The target is an ABC transporter ATP-binding protein from Streptococcus pneumoniae.

Target sequence: MATFIGRTNIIPANLEKRSDGAYIVFSDGYALRMPALDQVEEQAIHVSIRPEEFIKDESGDIEGTISDSVYLGLNTEYFIETGFASKIQVSEESTFEEELQKGNRIRLRINTQKLNIFSADGSQNLIKGVNHGM

Starting antibody Fv, numbered sequentially along its heavy (H:) and light (L:) chains: VH: QVQLVQSGAEVKKPGASVKVSCKASGYFDDDYIIGWFRQAPGQGLEWIGDIYPDDGDTNYNEIFKGKATMTADTSTNTAYMELSSLRSEDTAVYYCSRYNIIVAEDYWGQGTLVTVSS VL: DIQMTQRPDSLSASVGDRVTMSCKSSQSILDSQIQKNYLTWYQQKPGQPPKLLIYWADTRASGVPDRFSGSGSGTDFTFTISSLQPEDIATYYCQNFGYMPLTFGQGTKVEIK

Structure prediction before any mutation:
């Protein structure tokens, strides 16, 4: 029905331990190295990524397709399909330049400094007690 | 244990402003959000907005834009909400709450009664 | 905005009774990516702030007695007190926690006969 704006993107993933430390691994195999989680045991997780922490980047590892957009004045909210999520919300400052349209391709990266990682039941922030000043 | 302590009750005249504080103690990490709510006498709860204290990022309920201003001071672990141009219908108990973004509000302040009367 | 409608507005029951109330959202609040509904239930006693009971429609918060439970998905949700206790006199609120603006139901007041 109507498209509603959320405060954040919540995406299921797994915390995996590899030879060089902890990774968050999304459903399509996309993985991010997360040193802050090196002392946390492997488990299913929920990753919270605010819309502004998905950054448009031609060299980014995430490919997506615009499925919808909402103009909010200073910012435009895009809804994007990726390999690991059927819909993510990405916020970008509105400009005089042409806005991306439904069907357009986009490349993104994640600002890993501002991620929140929650246990599977959502009750525990797994990077709690770890300094976020990376 | 997180505890939220709000500033005391206020009596204001129409047209004035009020600033309510919410001081947090205990385990306080960068990943929690401070939400603000109001409850008029005998009424239900209304969400005003929330703030990420670490970078000051805010979300406002549209009906409170221009009315409420939320700020935070991480050096004192205190969040603030200022209400401007007070009217009698702004009389309510105002609550702060600390919650993580994925689950609901776990910790609530005791409430601050703001009374607006001429 | 997603409107939350609770029923009934009030009810009276005896200690030990099973109490049930409903909450209906104007739009689905199911997040299919995580398979969770952004539906919370709070208890509020006079002069006190709300107390979280249930999140994700069916998950009890830490320390909440197991006589409190929630169920439902999409737009239709139910909150149940399996055996009403005297201390359960309160108003109960459901809330859309996921989509802005966050919205509450009008509340269901529970009284003891």
């Amino acid at each position: 029905m109507a498209t509603f704006i959320g405060r954040t993107n919540i995406i299921p993933a797994n915390l995996e331990k590899r030879s060089d430390g902890a990774y968050i691994v999304f459903s399509d195999g996309y993985a991010l190295r997360m040193p802050a989680l090196d002392q946390v045991e492997e488990q299913a997780i929920h990753v919270s990524i605010r819309p502004e922490e998905f950054i448009k980047d031609e060299s980014g590892d995430i490919e997506g397709t615009i499925s919808d957009s909402v103009y909010l004045g200073l910012n435009t909210e895009y809804f994007i399909e990726t390999g690991f999520a059927s819909k993510i919300q990405v916020s970008e400052e509105s400009t005089f330049e042409e806005e991306l349209q439904k069907g357009n391709r986009i490349r993104l990266r994640i600002n890993t400094q501002k991620l929140n990682i929650f246990s599977a039941d959502g009750s525990q922030n797994l990077i709690k007690g770890v300094n976020h000043g990376m | 244990q997180v505890q939220l302590v709000q500033s005391g009750a206020e009596v204001k005249k129409p047209g004035a402003s009020v600033k309510v504080s919410c001081k947090a103690s205990g385990y306080f990490d960068d990943d929690y959000i401070i939400g603000w709510f109001r409850q008029a006498p005998g009424q239900g709860l209304e969400w005003i907005g929330d703030i990420y204290p670490d970078d000051g990022d805010t979300n406002y309920n549209e009906i409170f834009k221009g009315k409420a201003t939320m700020t935070a001071d991480t050096s004192t672990n205190t969040a603030y909400m200022e209400l401007s141009s007070l009217r009698s219908e702004d009389t309510a108990v105002y609550y702060c709450s600390r919650y993580n973004i994925i689950v609901a509000e776990d910790y609530w302040g005791q409430g601050t009664l703001v009374t607006v009367s001429s | 905005d997603i409107q939350m409608t609770q029923r009934p507005d009030s009810l009276s029951a005896s200690v030990g009774d099973r109490v049930t109330m409903s909450c209906k959202s104007s739009q689905s609040i199911l997040d299919s990516q995580i398979q969770k509904n952004y539906l919370t239930w709070y208890q509020q006693k006079p002069g006190q702030p709300p107390k979280l009971l249930i999140y994700w429609a069916d998950t009890r918060a830490s320390g909440v007695p197991d006589r409190f439970s929630g169920s439902g998905s999409g737009t239709d949700f139910t909150f149940t007190i399996s055996s009403l206790q005297p201390e359960d006199i309160a108003t109960y609120y459901c809330q859309n926690f996921g989509y802005m603006p966050l919205t509450f139901g009008q509340g269901t007041k529970v009284e003891i006969k």

All structures and effects described here are unverified predictions from a structural model.

The first variant combines H:D30T, H:I101E and L:Y99F. H:D30 grazes target H132, H:I101 packs against target R7, T8 and F118, and L:Y99 rests on target F4. Relative to the starting design, these mutations are predicted to make a better binder, and the variant becomes the current lead. H:E101 keeps the T8 and F118 contacts and adds hydrogen bonds to target S48 and N116, while L:F99 stays on F4 and H:T30 has no stable partner. A carboxylate reaching these polar side chains may explain the gain, although no mutation is tested alone.

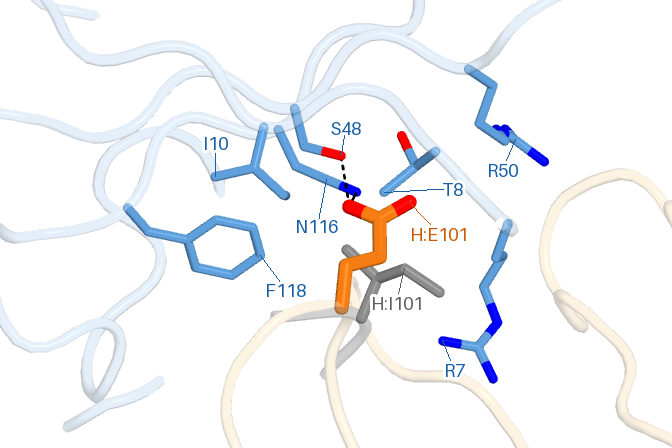
H:I101E is shown near target S48, N116 and F118, with the old side chain gray, the new one orange and target residues blue. Dashes in these pictures mark polar contacts in a single prediction; the text follows the consensus of the predictions, so the two can differ.

The next variant carries H:D31L, H:E101I and H:Y107R. H:D31 hydrogen-bonds to target N125 and touches K128, H:E101 bonds to S48 and N116, and H:Y107 has no lasting target contact. With these mutations, we expect much looser binding. H:L31 only brushes target H132, H:I101 retains just the T8 and F118 packing, and H:R107 finds no partner. Trading hydrogen-bonding acids for hydrocarbon side chains is a plausible cause.

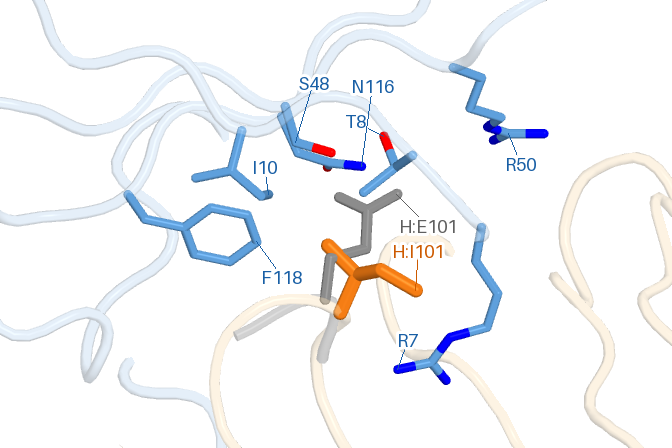
H:E101I is shown with target T8, S48, N116 and F118.

H:D55G and H:D57N alter CDR-H2, where H:D55 forms salt bridges with target R50 and K114, and H:D57 pairs with R50 while lying near the like-charged target E52. The variant's predicted affinity is roughly maintained, and the lead is unchanged. The salt bridges disappear, but H:N57 hydrogen-bonds to E52. Relief of repulsion may offset the loss, or these bridges may contribute little.

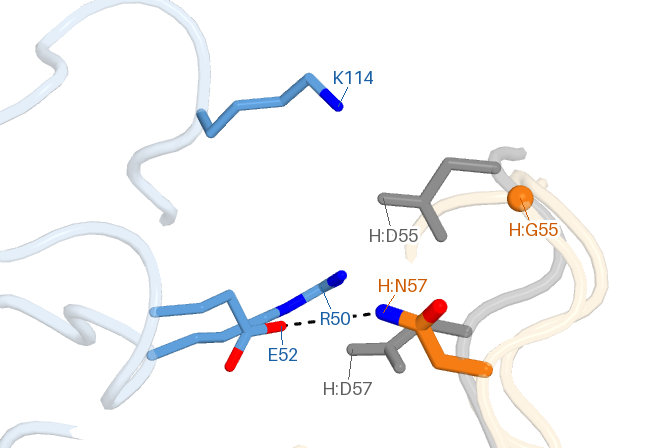
H:D55G and H:D57N are shown with target R50, E52 and K114.

L:Y38Q and L:W56L replace a tyrosine that grazes target I10 and a tryptophan that lies against target D121 and G122. The model points to a probable large impairment. L:Q38 still skims I10, but L:L56 loses steady contact, and L:Q33 no longer bonds to the target K87 backbone. Leucine may be too small to cover the D121–G122 loop, though either mutation could be responsible.

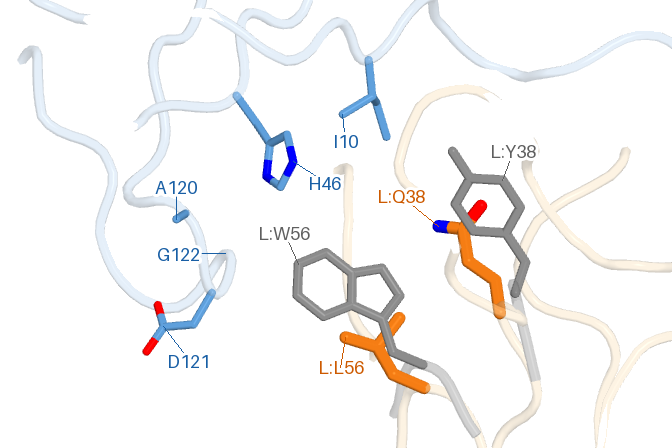
L:Y38Q and L:W56L are shown with target I10, D121 and G122.

H:I33Q, H:V103E and L:Q33W are introduced together. H:I33 packs on target R7, H:V103 touches G122, and L:Q33 contacts A85 and bonds to the backbone of S86 and K87. Relative to the current lead, they make a far poorer predicted binder. The model cannot place this variant reliably, so its contacts are unknown. Tryptophan may fit badly in the glutamine's polar site, but the cause cannot be assigned.

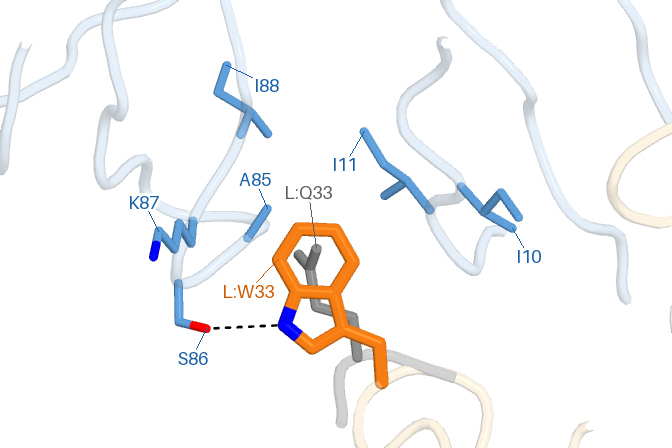
L:Q33W is shown with target A85, S86 and K87.

H:V103M alone lengthens the CDR-H3 side chain that touches target G122. The model anticipates tighter binding, and this variant becomes the current lead. H:M103 has no persistent target contact, while H:D31 loses target N125 and H:I102 loses H46. The contacts do not explain the improvement.

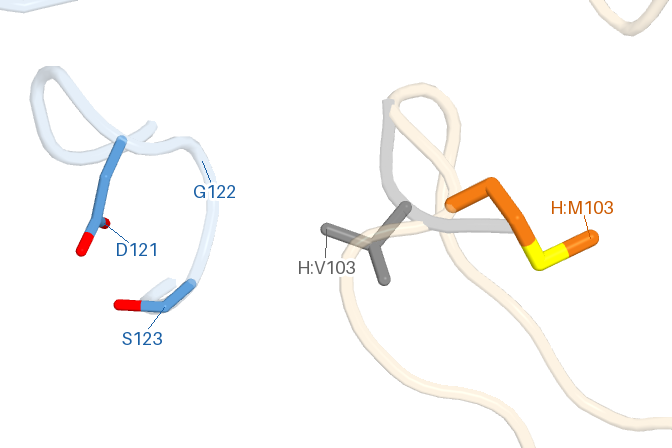
H:V103M is shown with target D121, G122 and S123.

Another variant combines H:E101I, L:F99Y and L:L102V. H:E101 bonds to target S48 and N116, L:F99 packs on F4, and L:L102 lightly touches R7. Its computed affinity decreases. H:I101 gains packing on R7 but forfeits the hydrogen bonds, L:Y99 adds target G6, and L:V102 remains marginal. H:I33 and H:Y52 also leave R7. The new packing apparently does not compensate, again suggesting a preference for glutamate at H:101.

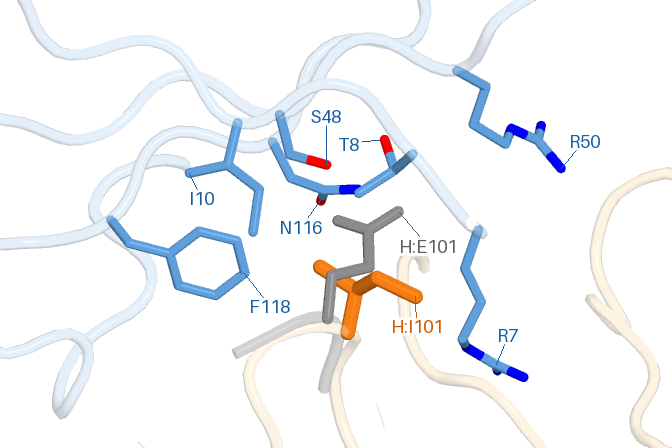
H:E101I is shown with target R7, S48, N116 and F118.

H:N100Y and L:M100N affect both CDR3 loops. H:N100 contacts target F118, while L:M100 packs on target I5 and R7 and forms a backbone-to-backbone hydrogen bond with I5. The predicted result is a substantial impairment. H:Y100 touches F118 and N125, but H:E101 loses F118. L:N100 hydrogen-bonds to R7 and lets go of I5 entirely. Loss of the I5 anchor or crowding at F118 could account for the decline.

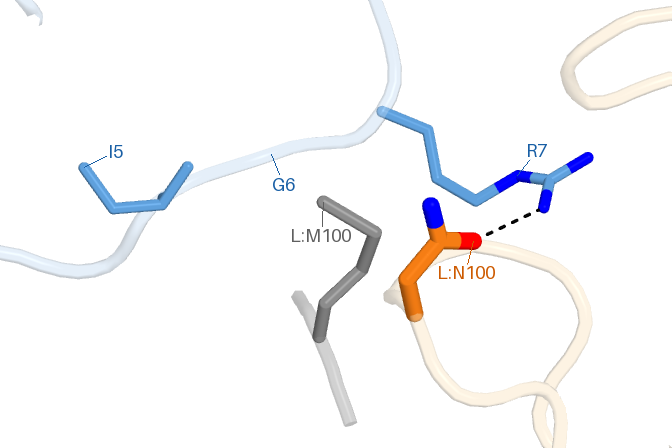
L:M100N is shown with target I5, G6 and R7.

L:Y38F removes the hydroxyl from the ring near target I10, and the accompanying L:M100K replaces the methionine on I5 and R7. Together they are expected to make a much poorer binder than the current lead. L:F38 packs on I10, but the pose shifts, L:K100 loses I5, and the salt bridge from H:D50 to R7 breaks. Repulsion between the lysine and R7 is a likely contributor, and losing I5 is common to both replacements of L:M100.

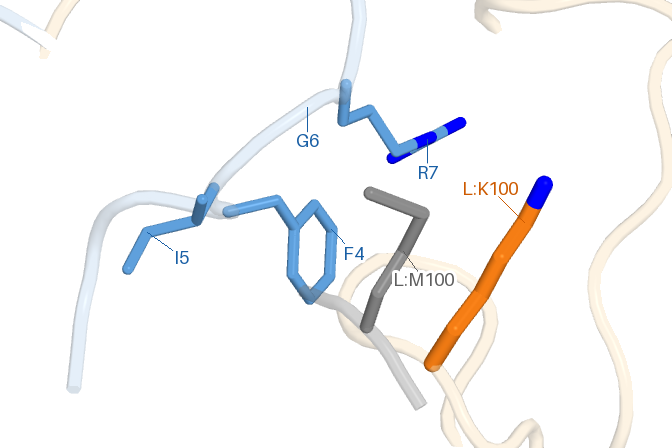
L:M100K is shown with target F4, I5 and R7.

H:D54T changes a CDR-H2 residue with no regular target partner. With this mutation, we expect essentially steady binding, and the lead stays in place. H:T54 packs on target H132, a peripheral contact that appears to add little.

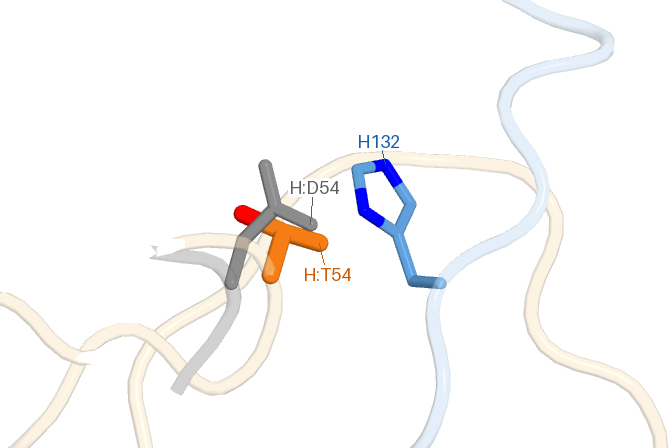
H:D54T is shown with target H132.

L:Y38K, on its own, replaces the tyrosine at the edge of target I10. The variant's modelled affinity falls sharply. L:K38 makes no stable contact, L:Q33 loses its bond to the target S86 backbone, and L:W56 leaves target H46. Tyrosine may support these neighbouring binder residues, which would explain its importance despite little direct contact.

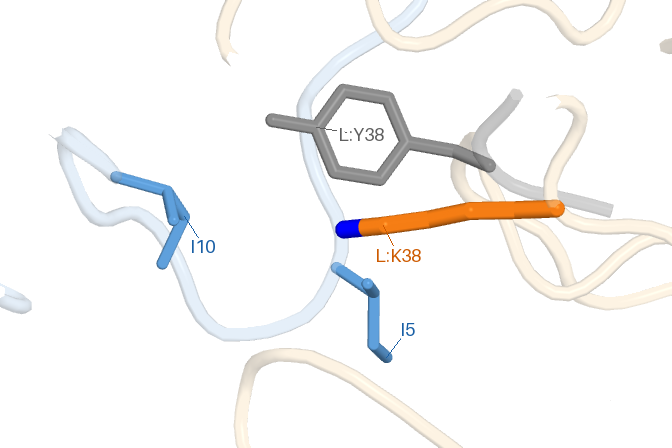
L:Y38K is shown with target I5 and I10.

H:I33Y puts an aromatic ring in place of the isoleucine packed against target R7. The prediction is a probable impairment. H:Y33 only skims R7 and R50, and H:Y52 loses its R7 packing, although new hydrogen bonds form elsewhere. The compact isoleucine seems to fit the arginine better.

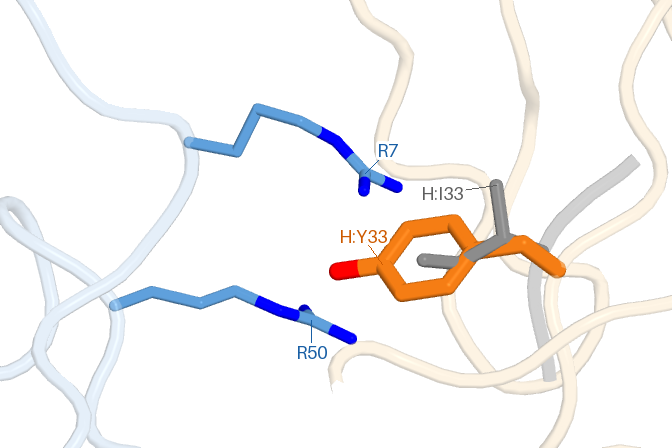
H:I33Y is shown with target R7 and R50.

H:D54T is next paired with L:Q33N. H:D54 has no steady partner, and L:Q33 touches target A85 and bonds to the S86 and K87 backbone. The pair is predicted to make a better binder and becomes the current lead. L:N33 keeps those contacts and adds a hydrogen bond to the S86 side chain, while H:T54 grazes target V130. In CDR-H1, H:D29 gains a backbone bond with target G129, and H:T30 packs on N125 and K128. Since H:D54T alone was neutral, the shorter amide is the likelier source of the gain, though the two may cooperate.

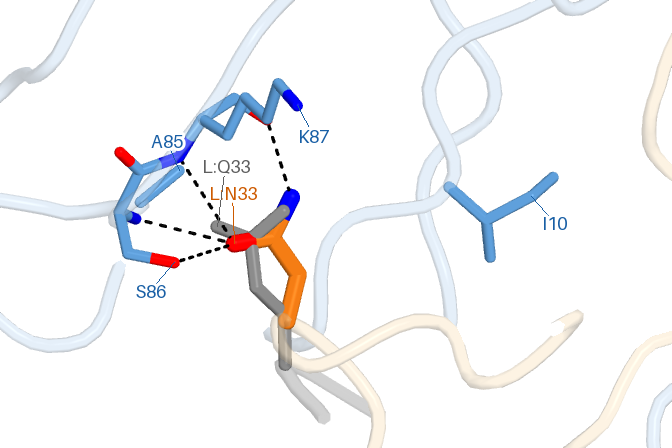
L:Q33N is shown with target A85, S86 and K87.

H:Y32S, H:E101I and L:N33Q change a tyrosine without stable target contacts, the glutamate bonded to target S48 and N116, and the asparagine bonded to S86. The model forecasts far looser binding. H:S32 finds no partner, H:I101 trades hydrogen bonds for R7 packing, and L:Q33 loses the bond to the S86 side chain. The recent H:D29 and H:T30 contacts also vanish. These polar losses probably contribute, and removing the tyrosine may unsettle CDR-H1.

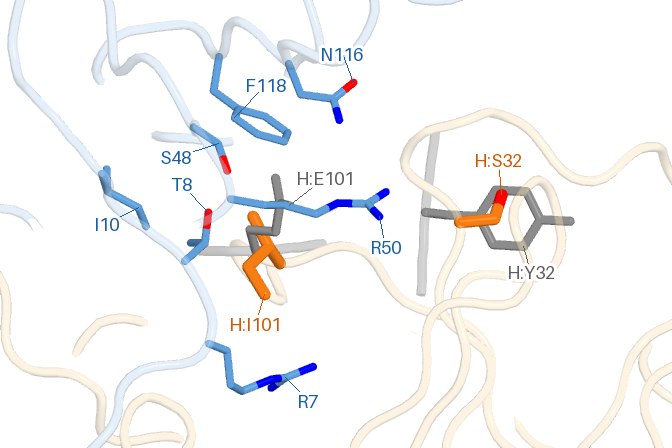
H:Y32S and H:E101I are shown with target R7, S48, N116 and F118.

The best design overall carries H:D30T, H:D54T, H:I101E, H:V103M, L:Q33N and L:Y99F. It is predicted to bind far better than the start, with a confidently modelled interface.

Final design: VH: QVQLVQSGAEVKKPGASVKVSCKASGYFDTDYIIGWFRQAPGQGLEWIGDIYPTDGDTNYNEIFKGKATMTADTSTNTAYMELSSLRSEDTAVYYCSRYNEIMAEDYWGQGTLVTVSS VL: DIQMTQRPDSLSASVGDRVTMSCKSSQSILDSNIQKNYLTWYQQKPGQPPKLLIYWADTRASGVPDRFSGSGSGTDFTFTISSLQPEDIATYYCQNFGFMPLTFGQGTKVEIK

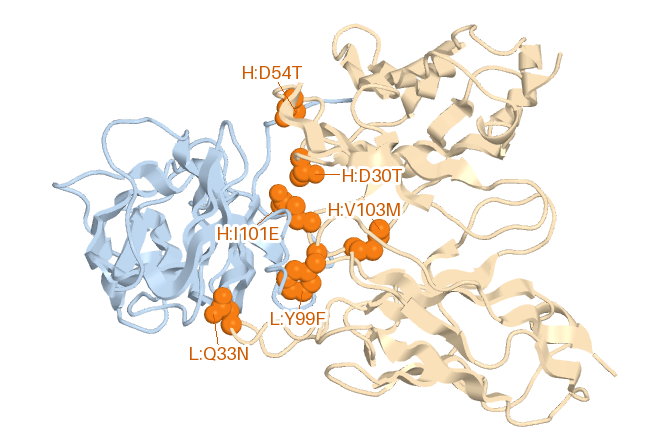
The final complex is shown with the target pale blue, the binder pale orange and side chains that differ from the start as orange spheres.

The predictions favor a binder that combines well-placed polar groups with close packing. Target S48 and N116 suit glutamate at H:101, and every return to isoleucine fares worse, though always alongside other mutations. The target A85–K87 loop suits a short amide at L:33. Target R7 is best met by an acid at H:50, compact isoleucine at H:33 and methionine at L:100, whose backbone also holds I5. Aromatic rings at L:99 and L:56 cover target F4 and the H46/D121 patch, respectively, while H:I102 packs on F118 and CDR-H1 lies along N125–V130. Tyrosine at L:38 and methionine at H:103 are favored despite little direct contact, whereas the acids at H:54, H:55 and H:57 appear replaceable. The predictions argue against lysine at L:38, positive charge beside R7, a bulky ring at H:33, and giving up the hydrogen bonds at H:101 for hydrophobic packing.